A binder for this site on the PadR family transcriptional regulator from Cytophagia faced a mixed chemical problem. Exposed hydrophobic side chains and glycine-bearing helices lay among arginines and lysines, so one small surface had to accommodate greasy patches, bare backbone and positive charge.

Target sequence: MEKEHLGELEELILLLVVMLKEEAYGFAIRKALKDQANRTVTIGAVHGTVNRLEKKGFVESDMSDATEVRGGRRKRIFTVTASGKKALQKSQELKVSLWTQIPEFSLGNQ

Starting design, a helical minibinder of 78 residues: SRAERERLAELTRFFDDLFGDLQDLPPEDSPAEREIRRIARGYLRRMRALLASPGATRREMLRVAERIYRRIMRVVRQ

The two are predicted to dock like this:
Amino acid sequence: MEKEHLGELEELILLLVVMLKEEAYGFAIRKALKDQANRTVTIGAVHGTVNRLEKKGFVESDMSDATEVRGGRRKRIFTVTASGKKALQKSQELKVSLWTQIPEFSLGNQ
Amino acid sequence: SRAERERLAELTRFFDDLFGDLQDLPPEDSPAEREIRRIARGYLRRMRALLASPGATRREMLRVAERIYRRIMRVVRQ
């Protein structure tokens, strides 16, 4: 089964997890969605989406060291897998391909 | 079964992560966030009671976890 179908929120979260590096835990992702992508979602939506991405094999996670997380509580840190990066690349390539095939949209690219 | 054990572990992890983040959030003014917090606290209450019950089974725990997960996802979607 091909695993490259990404919903809009899934795609945004994958990108933000890559951008956040070692700091990609649930609350940080939610904040980045608002600050970087102008998307306000609940923390439940973030965890639900990351859970789906993990089931698809696009994300994996490990618990942080307790001393490195504000508030003293260990946090689950997410990272994008090779499969997840490939899915992002395919999604972007498809969009670019379609945009360049629309004459009205391609004037600046030609 | 193996599928049931894996799913229960997955849901347990989901709720642990969610609850951890919810504890660190300041009061949220969103009705959806408040409802998710309420549902998550209910999960903790129900699972604690189930674990204190003699003879509680993994299947019972899974059924409760799945039901509460679905409640949260309904709020998340709308």
């Amino acid at each position: 089964m091909e695993k490259e179908h990404l919903g809009e929120l899934e795609e945004l979260i994958l990108l933000l997890v890559v951008m956040l590096k070692e700091e990609a835990y649930g609350f940080a992702i939610r904040k980045a969605l608002k600050d970087q992508a102008n998307r306000t979602v609940t923390i439940g939506a973030v965890h639900g989406t990351v859970n789906r991405l993990e089931k698809k094999g696009f994300v994996e996670s490990d618990m942080s060291d307790a001393t490195e997380v504000r508030g003293g509580r260990r946090k689950r840190i997410f990272t994008v897998t090779a499969s997840g990066k490939k899915a992002l690349q395919k999604s972007q390539e498809l969009k670019v391909s379609l945009w360049t095939q629309i004459p009205e949209f391609s004037l600046g690219n030609q | 079964s193996r599928a049931e054990r894996e799913r229960l572990a997955e849901l347990t992890r989901f709720f642990d992560d969610l609850f951890g983040d919810l504890q660190d959030l300041p009061p949220e003014d969103s009705p959806a966030e408040r409802e998710i917090r309420r549902i998550a606290r209910g999960y903790l209450r129900r699972m604690r009671a189930l674990l204190a019950s003699p003879g509680a089974t993994r299947r019972e725990m899974l059924r409760v976890a799945e039901r509460i997960y679905r409640r949260i996802m309904r709020v998340v979607r709308q």

All structures and binding effects described here came from computation, and only experiments could confirm them.

The first trial put methionine in place of Glu33, in the binder's second helix, and the predicted effect was negative. The glutamate had rested against target Thr42 and Ile43 and hydrogen-bonded to the Ile43 backbone. With methionine, the binder could not be placed reliably, which suggested that the polar contact helped to position it. The starting design remained the current lead.

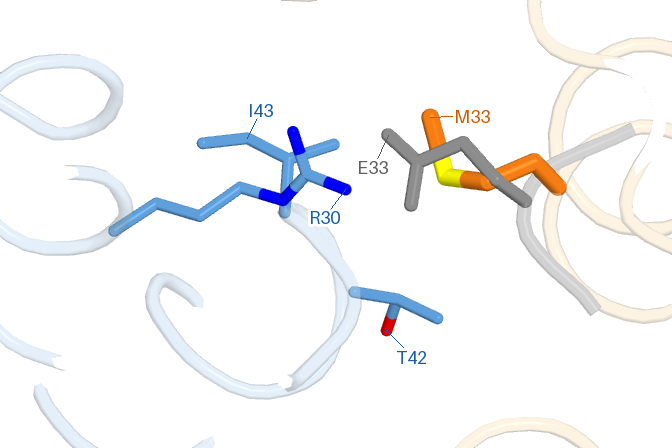
Methionine (orange) in place of binder Glu33 (gray), with target Arg30, Thr42 and Ile43 in blue. Each close-up shows one of several predicted models, with close polar atoms joined by dashes; the description keeps to bonds found in a majority of the models.

Aspartate in place of Leu25, in the loop after the binder's first helix, left predicted affinity about the same. Leucine had touched target Phe27 and Ile43, whereas aspartate kept only Phe27. The contacts did not explain why losing hydrophobic packing cost so little. Without a gain, the swap was not kept.

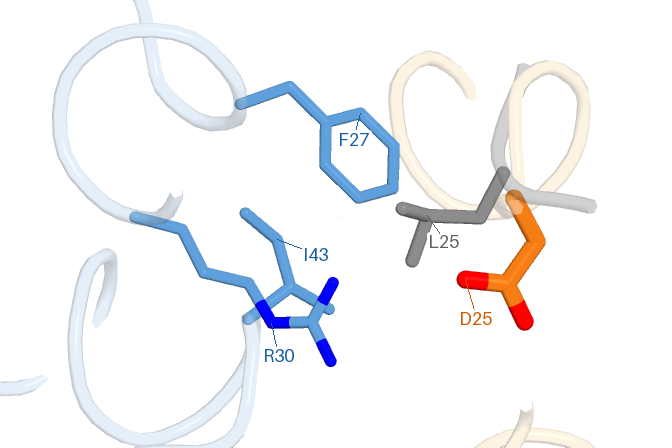
Aspartate in place of binder Leu25, near target Phe27, Arg30 and Ile43.

Alanine in place of Val76, in the binder's third helix, was predicted to be harmless but no improvement. Both side chains lay against target Gly44 and Ala45, so a methyl group was apparently enough to cover that patch. Valine stayed.

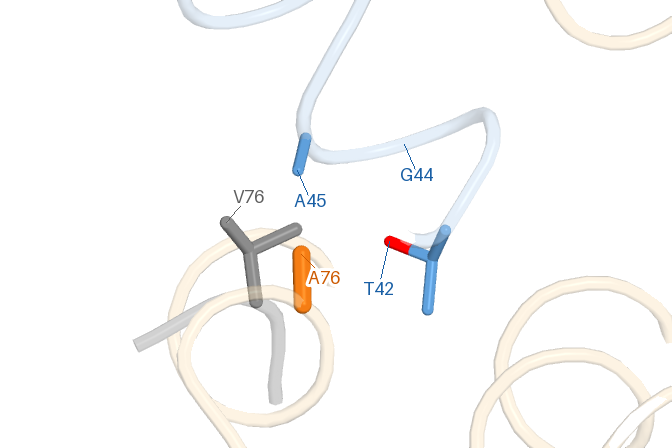
Alanine in place of binder Val76, near target Thr42, Gly44 and Ala45.

Glutamine in place of Asp21, in the binder's first helix, was disfavored by the calculation. Aspartate had nestled against target Gly26, Phe27 and Ile43, hydrogen-bonded to His47 and the Phe27 backbone, and formed a salt bridge with Lys75. The variant had no dependable bound arrangement. A longer, neutral amide probably could not reproduce the geometry and charge of the short carboxylate.

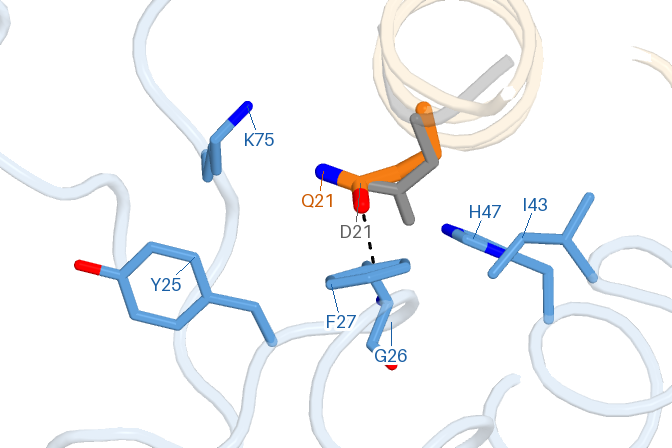
Glutamine in place of binder Asp21, among target Gly26, Phe27, Ile43, His47 and Lys75.

With glutamine in place of Gly20, also in the first helix, predicted binding was essentially unchanged. Glycine had only grazed target Arg73 and Lys75, and glutamine merely brushed those residues and Arg74. The added side chain found no firm partner on this basic loop and was not retained.

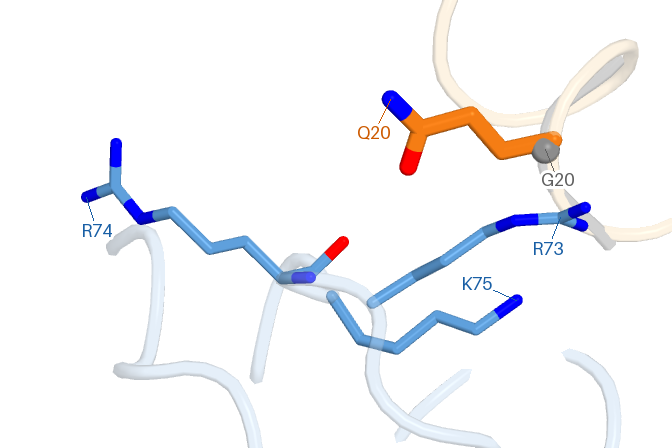
Glutamine in place of binder Gly20, beside target Arg73, Arg74 and Lys75.

Aspartate in place of the binder's loop residue Ser30 was neutral in the calculation. Serine had made no lasting contact, and aspartate only just reached target Thr42. The position seemed too peripheral for the new charge to matter, and serine stayed.

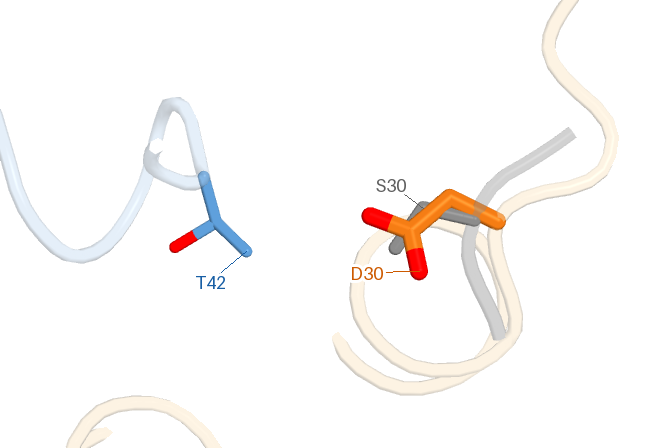
Aspartate in place of binder Ser30, with target Thr42.

The design with glutamine in place of Phe14, in the first helix, was predicted to bind about as well as the current lead. Ring packing against target His47 gave way to packing and a hydrogen bond with target Asn51. Binder Asp21 gained a salt bridge to target Arg73 but stopped packing against Phe27, while binder Gln23 lost its hydrogen bond to Arg73 and binder Glu33 left target Thr42. Gains and losses may have cancelled, and phenylalanine stayed.

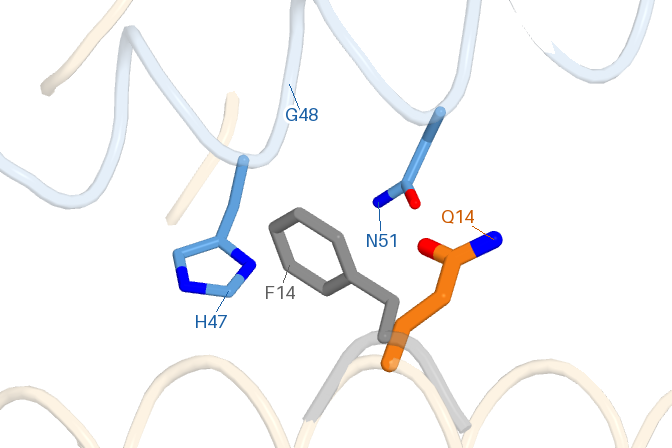
Glutamine in place of binder Phe14, near target His47, Gly48 and Asn51.

Glycine in place of Ala52, in the binder's second helix, had no clear predicted effect. Neither residue engaged the target. Elsewhere, binder Arg77 came near the similarly charged target Arg52, at no evident cost. The starting design was still the current lead.

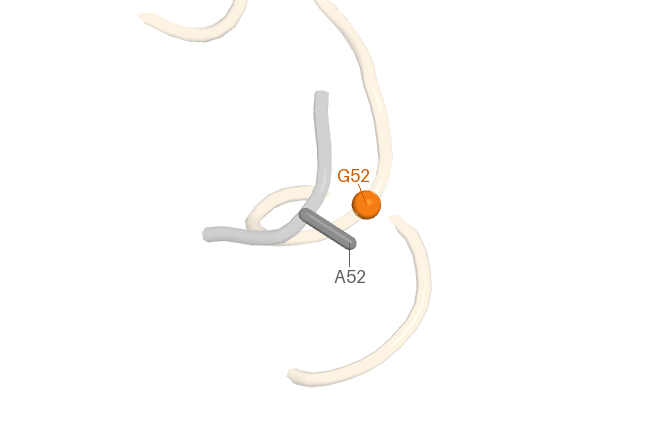
Glycine in place of binder Ala52, with no target residue close enough to show.

Asparagine in place of binder Glu33 was predicted to be harmful. The glutamate's hold on target Thr42 and Ile43 gave way to an uncertain placement of the binder, as it had with methionine. Polarity alone therefore seemed insufficient, and the position probably needed glutamate's reach, its charge or both.

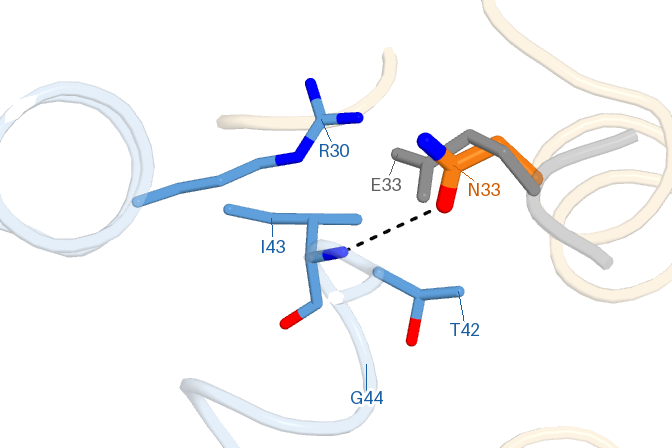
Asparagine in place of binder Glu33, near target Arg30, Thr42, Ile43 and Gly44.

With methionine in place of binder Leu25, predicted affinity rose sharply. Methionine preserved leucine's packing against target Phe27 and Ile43 and extended it to Arg30. An arginine has a hydrocarbon stem beneath its charged tip, and a long, flexible, nonpolar side chain can lie along it. That extra reach plausibly explained the gain, and this design became the current lead.

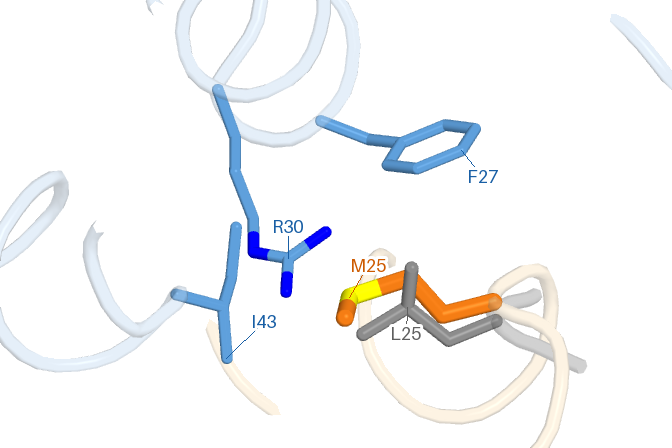
Methionine in place of binder Leu25, near target Phe27, Arg30 and Ile43.

Histidine in place of binder Phe14 had a strongly negative predicted effect. Like glutamine, it traded target His47 for packing and a hydrogen bond with Asn51, so that trade alone could not account for the result. This time, however, binder Glu33 lost its packing and backbone hydrogen bond with target Ile43, as well as its contact with Thr42. That more distant disruption may have contributed.

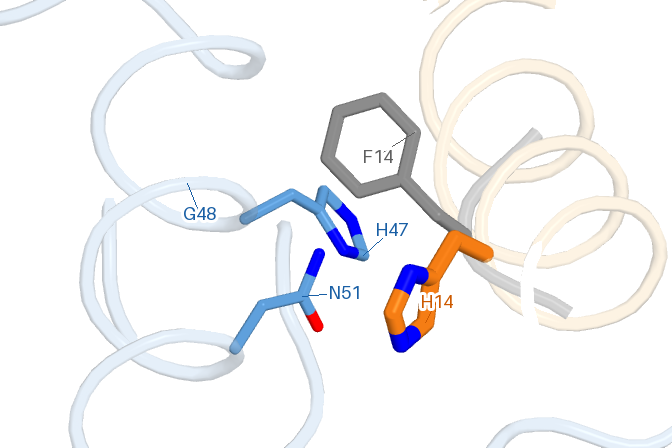
Histidine in place of binder Phe14, near target His47, Gly48 and Asn51.

The design with tryptophan in place of Met73, in the third helix, was predicted to bind worse. Methionine had covered target Gly48, and tryptophan did the same while also reaching Arg52, but binder Ile36 came away from target Thr42. A glycine lets a neighboring helix approach closely, and a rigid indole may have disturbed that fit.

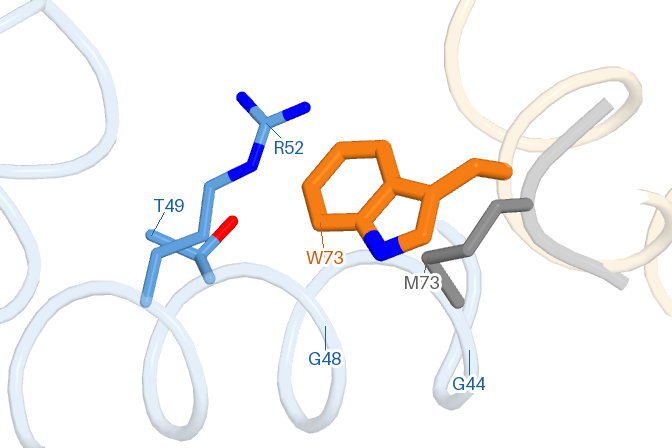
Tryptophan in place of binder Met73, near target Gly44, Gly48, Thr49 and Arg52.

Histidine in place of Asp17, in the binder's first helix, was heavily disfavored by the calculation. Aspartate had lain against target Arg76 in a salt bridge. Histidine hydrogen-bonded to that arginine instead and packed against it, His47 and Phe78. Binder Glu10 and Asp21 also gained contacts, while binder Arg13 lost its packing against Arg76. The added contacts did not explain the decline, though the ring may have crowded a tight space.

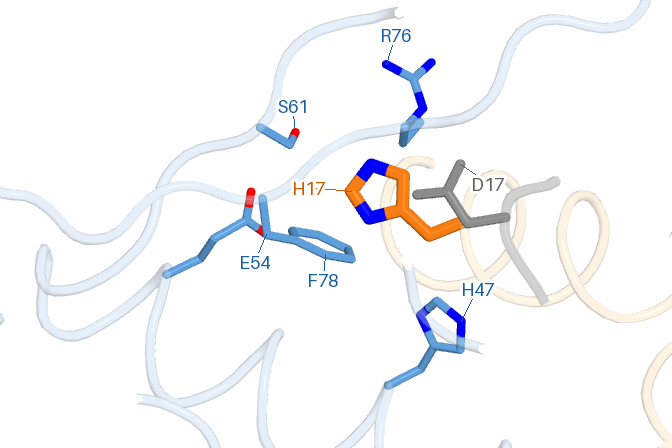
Histidine in place of binder Asp17, among target His47, Glu54, Ser61, Arg76 and Phe78.

With isoleucine in place of binder Met25, predicted affinity fell. Isoleucine still met target Phe27 and Ile43 but, like leucine and aspartate, missed Arg30. This supported the inference that methionine's advantage lay in its reach more than in hydrophobicity alone.

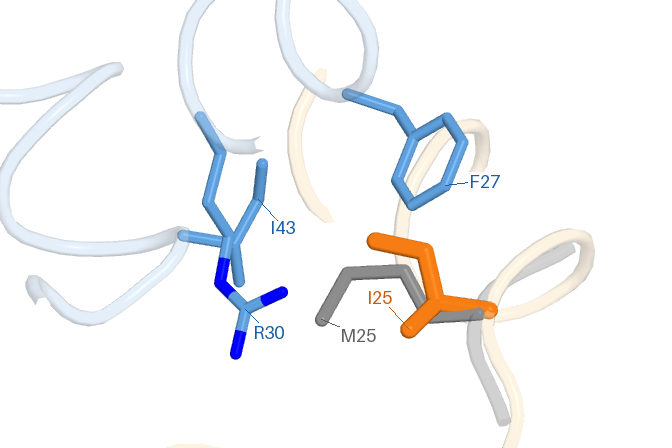
Isoleucine in place of binder Met25, near target Phe27, Arg30 and Ile43.

Glycine in place of binder Asp17 was predicted to be very helpful. The salt bridge to target Arg76 disappeared, and a backbone hydrogen bond linked the glycine to target His47. Further hydrogen bonds involving backbone joined binder Glu10 to target Asn51 and binder Arg13 to target Arg76, and Arg13 shifted its packing from Arg76 to target Glu54. Binder Glu10 gave up its salt bridge to target Lys55, and binder Glu33 its packing against target Ile43.

Removing the side chain probably let the helix settle closer, an idea that also fitted the poor result with bulky histidine. Glycine usually costs a helix some stability, but the fit here apparently mattered more. The current lead now carried both Met25 and Gly17.

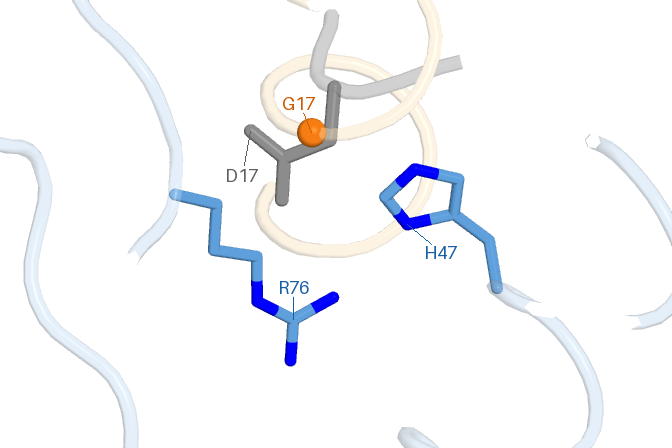
Glycine in place of binder Asp17, with target His47 and Arg76.

With phenylalanine in place of Ile72, in the binder's third helix, predicted affinity fell steeply. Isoleucine had made no persistent contact with the target. The new ring and binder Ile36 both reached target Gly44, and binder Tyr69 hydrogen-bonded to target Asn51. However, the Glu10 and Arg13 contacts that had arrived with Gly17 were lost, suggesting that the added bulk unseated the first helix.

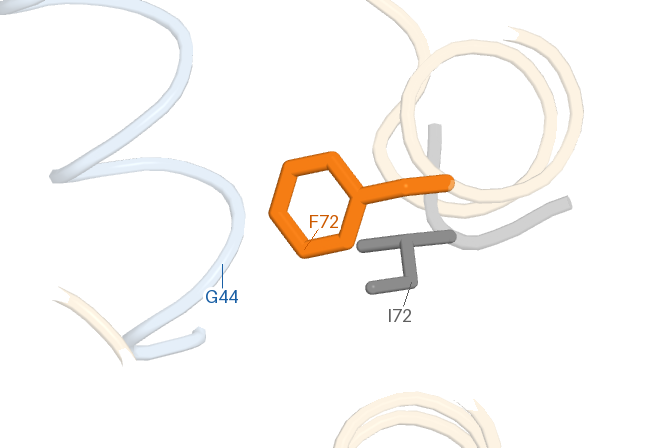
Phenylalanine in place of binder Ile72, with target Gly44.

Histidine in place of binder Phe14, now tried alongside Gly17, was again predicted to be very harmful. In the current lead, phenylalanine spanned target His47, Gly48 and Asn51, whereas histidine touched only His47. Binder Glu10 lost its backbone hydrogen bond with Asn51, and binder Arg13 its packing against target Glu54. New contacts from Glu10 to target Lys55 and from binder Tyr69 to Asn51 did not compensate. In both backgrounds, histidine seemed to loosen contacts beyond its own position.

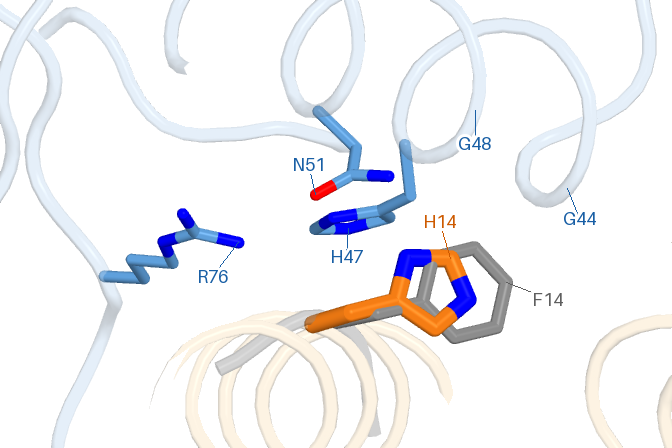
Histidine in place of binder Phe14, near target Gly44, His47, Gly48, Asn51 and Arg76.

Tryptophan in place of binder Glu33 was strongly disfavored by the calculation. Glutamate by then formed a salt bridge with target Arg30, besides touching Thr42 and hydrogen-bonding to the Ile43 backbone. Tryptophan held none of these, presumably because an indole offers neither negative charge nor an oxygen acceptor. New packing between binder Asp24 and target Lys75 did not make up the loss.

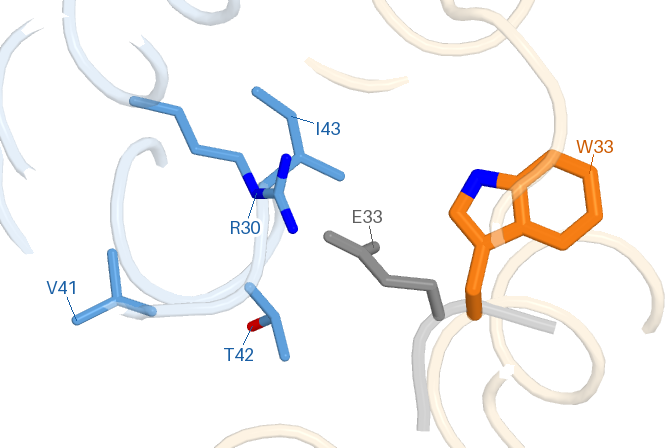
Tryptophan in place of binder Glu33, near target Arg30, Val41, Thr42 and Ile43.

The best design overall had glycine in place of Asp17 and methionine in place of Leu25. It was predicted to bind far better than the start, with a confidently modelled interface.

Final sequence: SRAERERLAELTRFFDGLFGDLQDMPPEDSPAEREIRRIARGYLRRMRALLASPGATRREMLRVAERIYRRIMRVVRQ

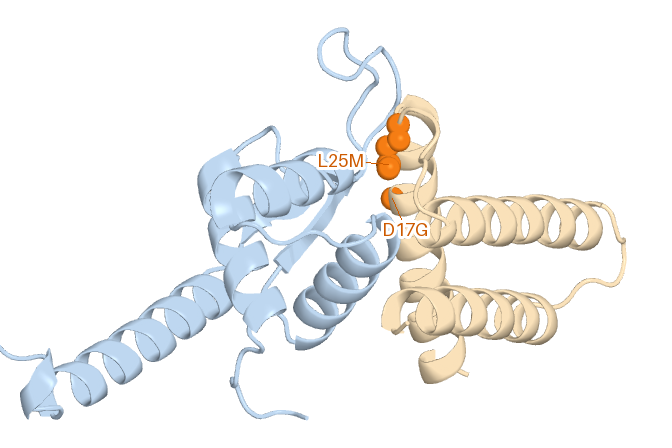
The final complex, with the target pale blue, the binder pale orange and the changed side chains as orange spheres.

Taken together, the predictions favored a first helix lying close to the target, with glycine at binder position 17 facing target His47, followed by a long, flexible methionine at 25 across target Phe27, Arg30 and Ile43. They also favored keeping the binder's acidic anchors: Asp21 at target His47 and the Gly26 and Phe27 backbone, and Glu33 at target Arg30 and the Ile43 backbone. Phenylalanine suited binder position 14, although glutamine was tolerated in the starting design, and the swaps tried at 20, 30, 52 and 76 made little difference. The calculations argued against neutral replacements for either anchor, histidine at 14 or 17, and large aromatic rings at 72 or 73, even where these brought new contacts.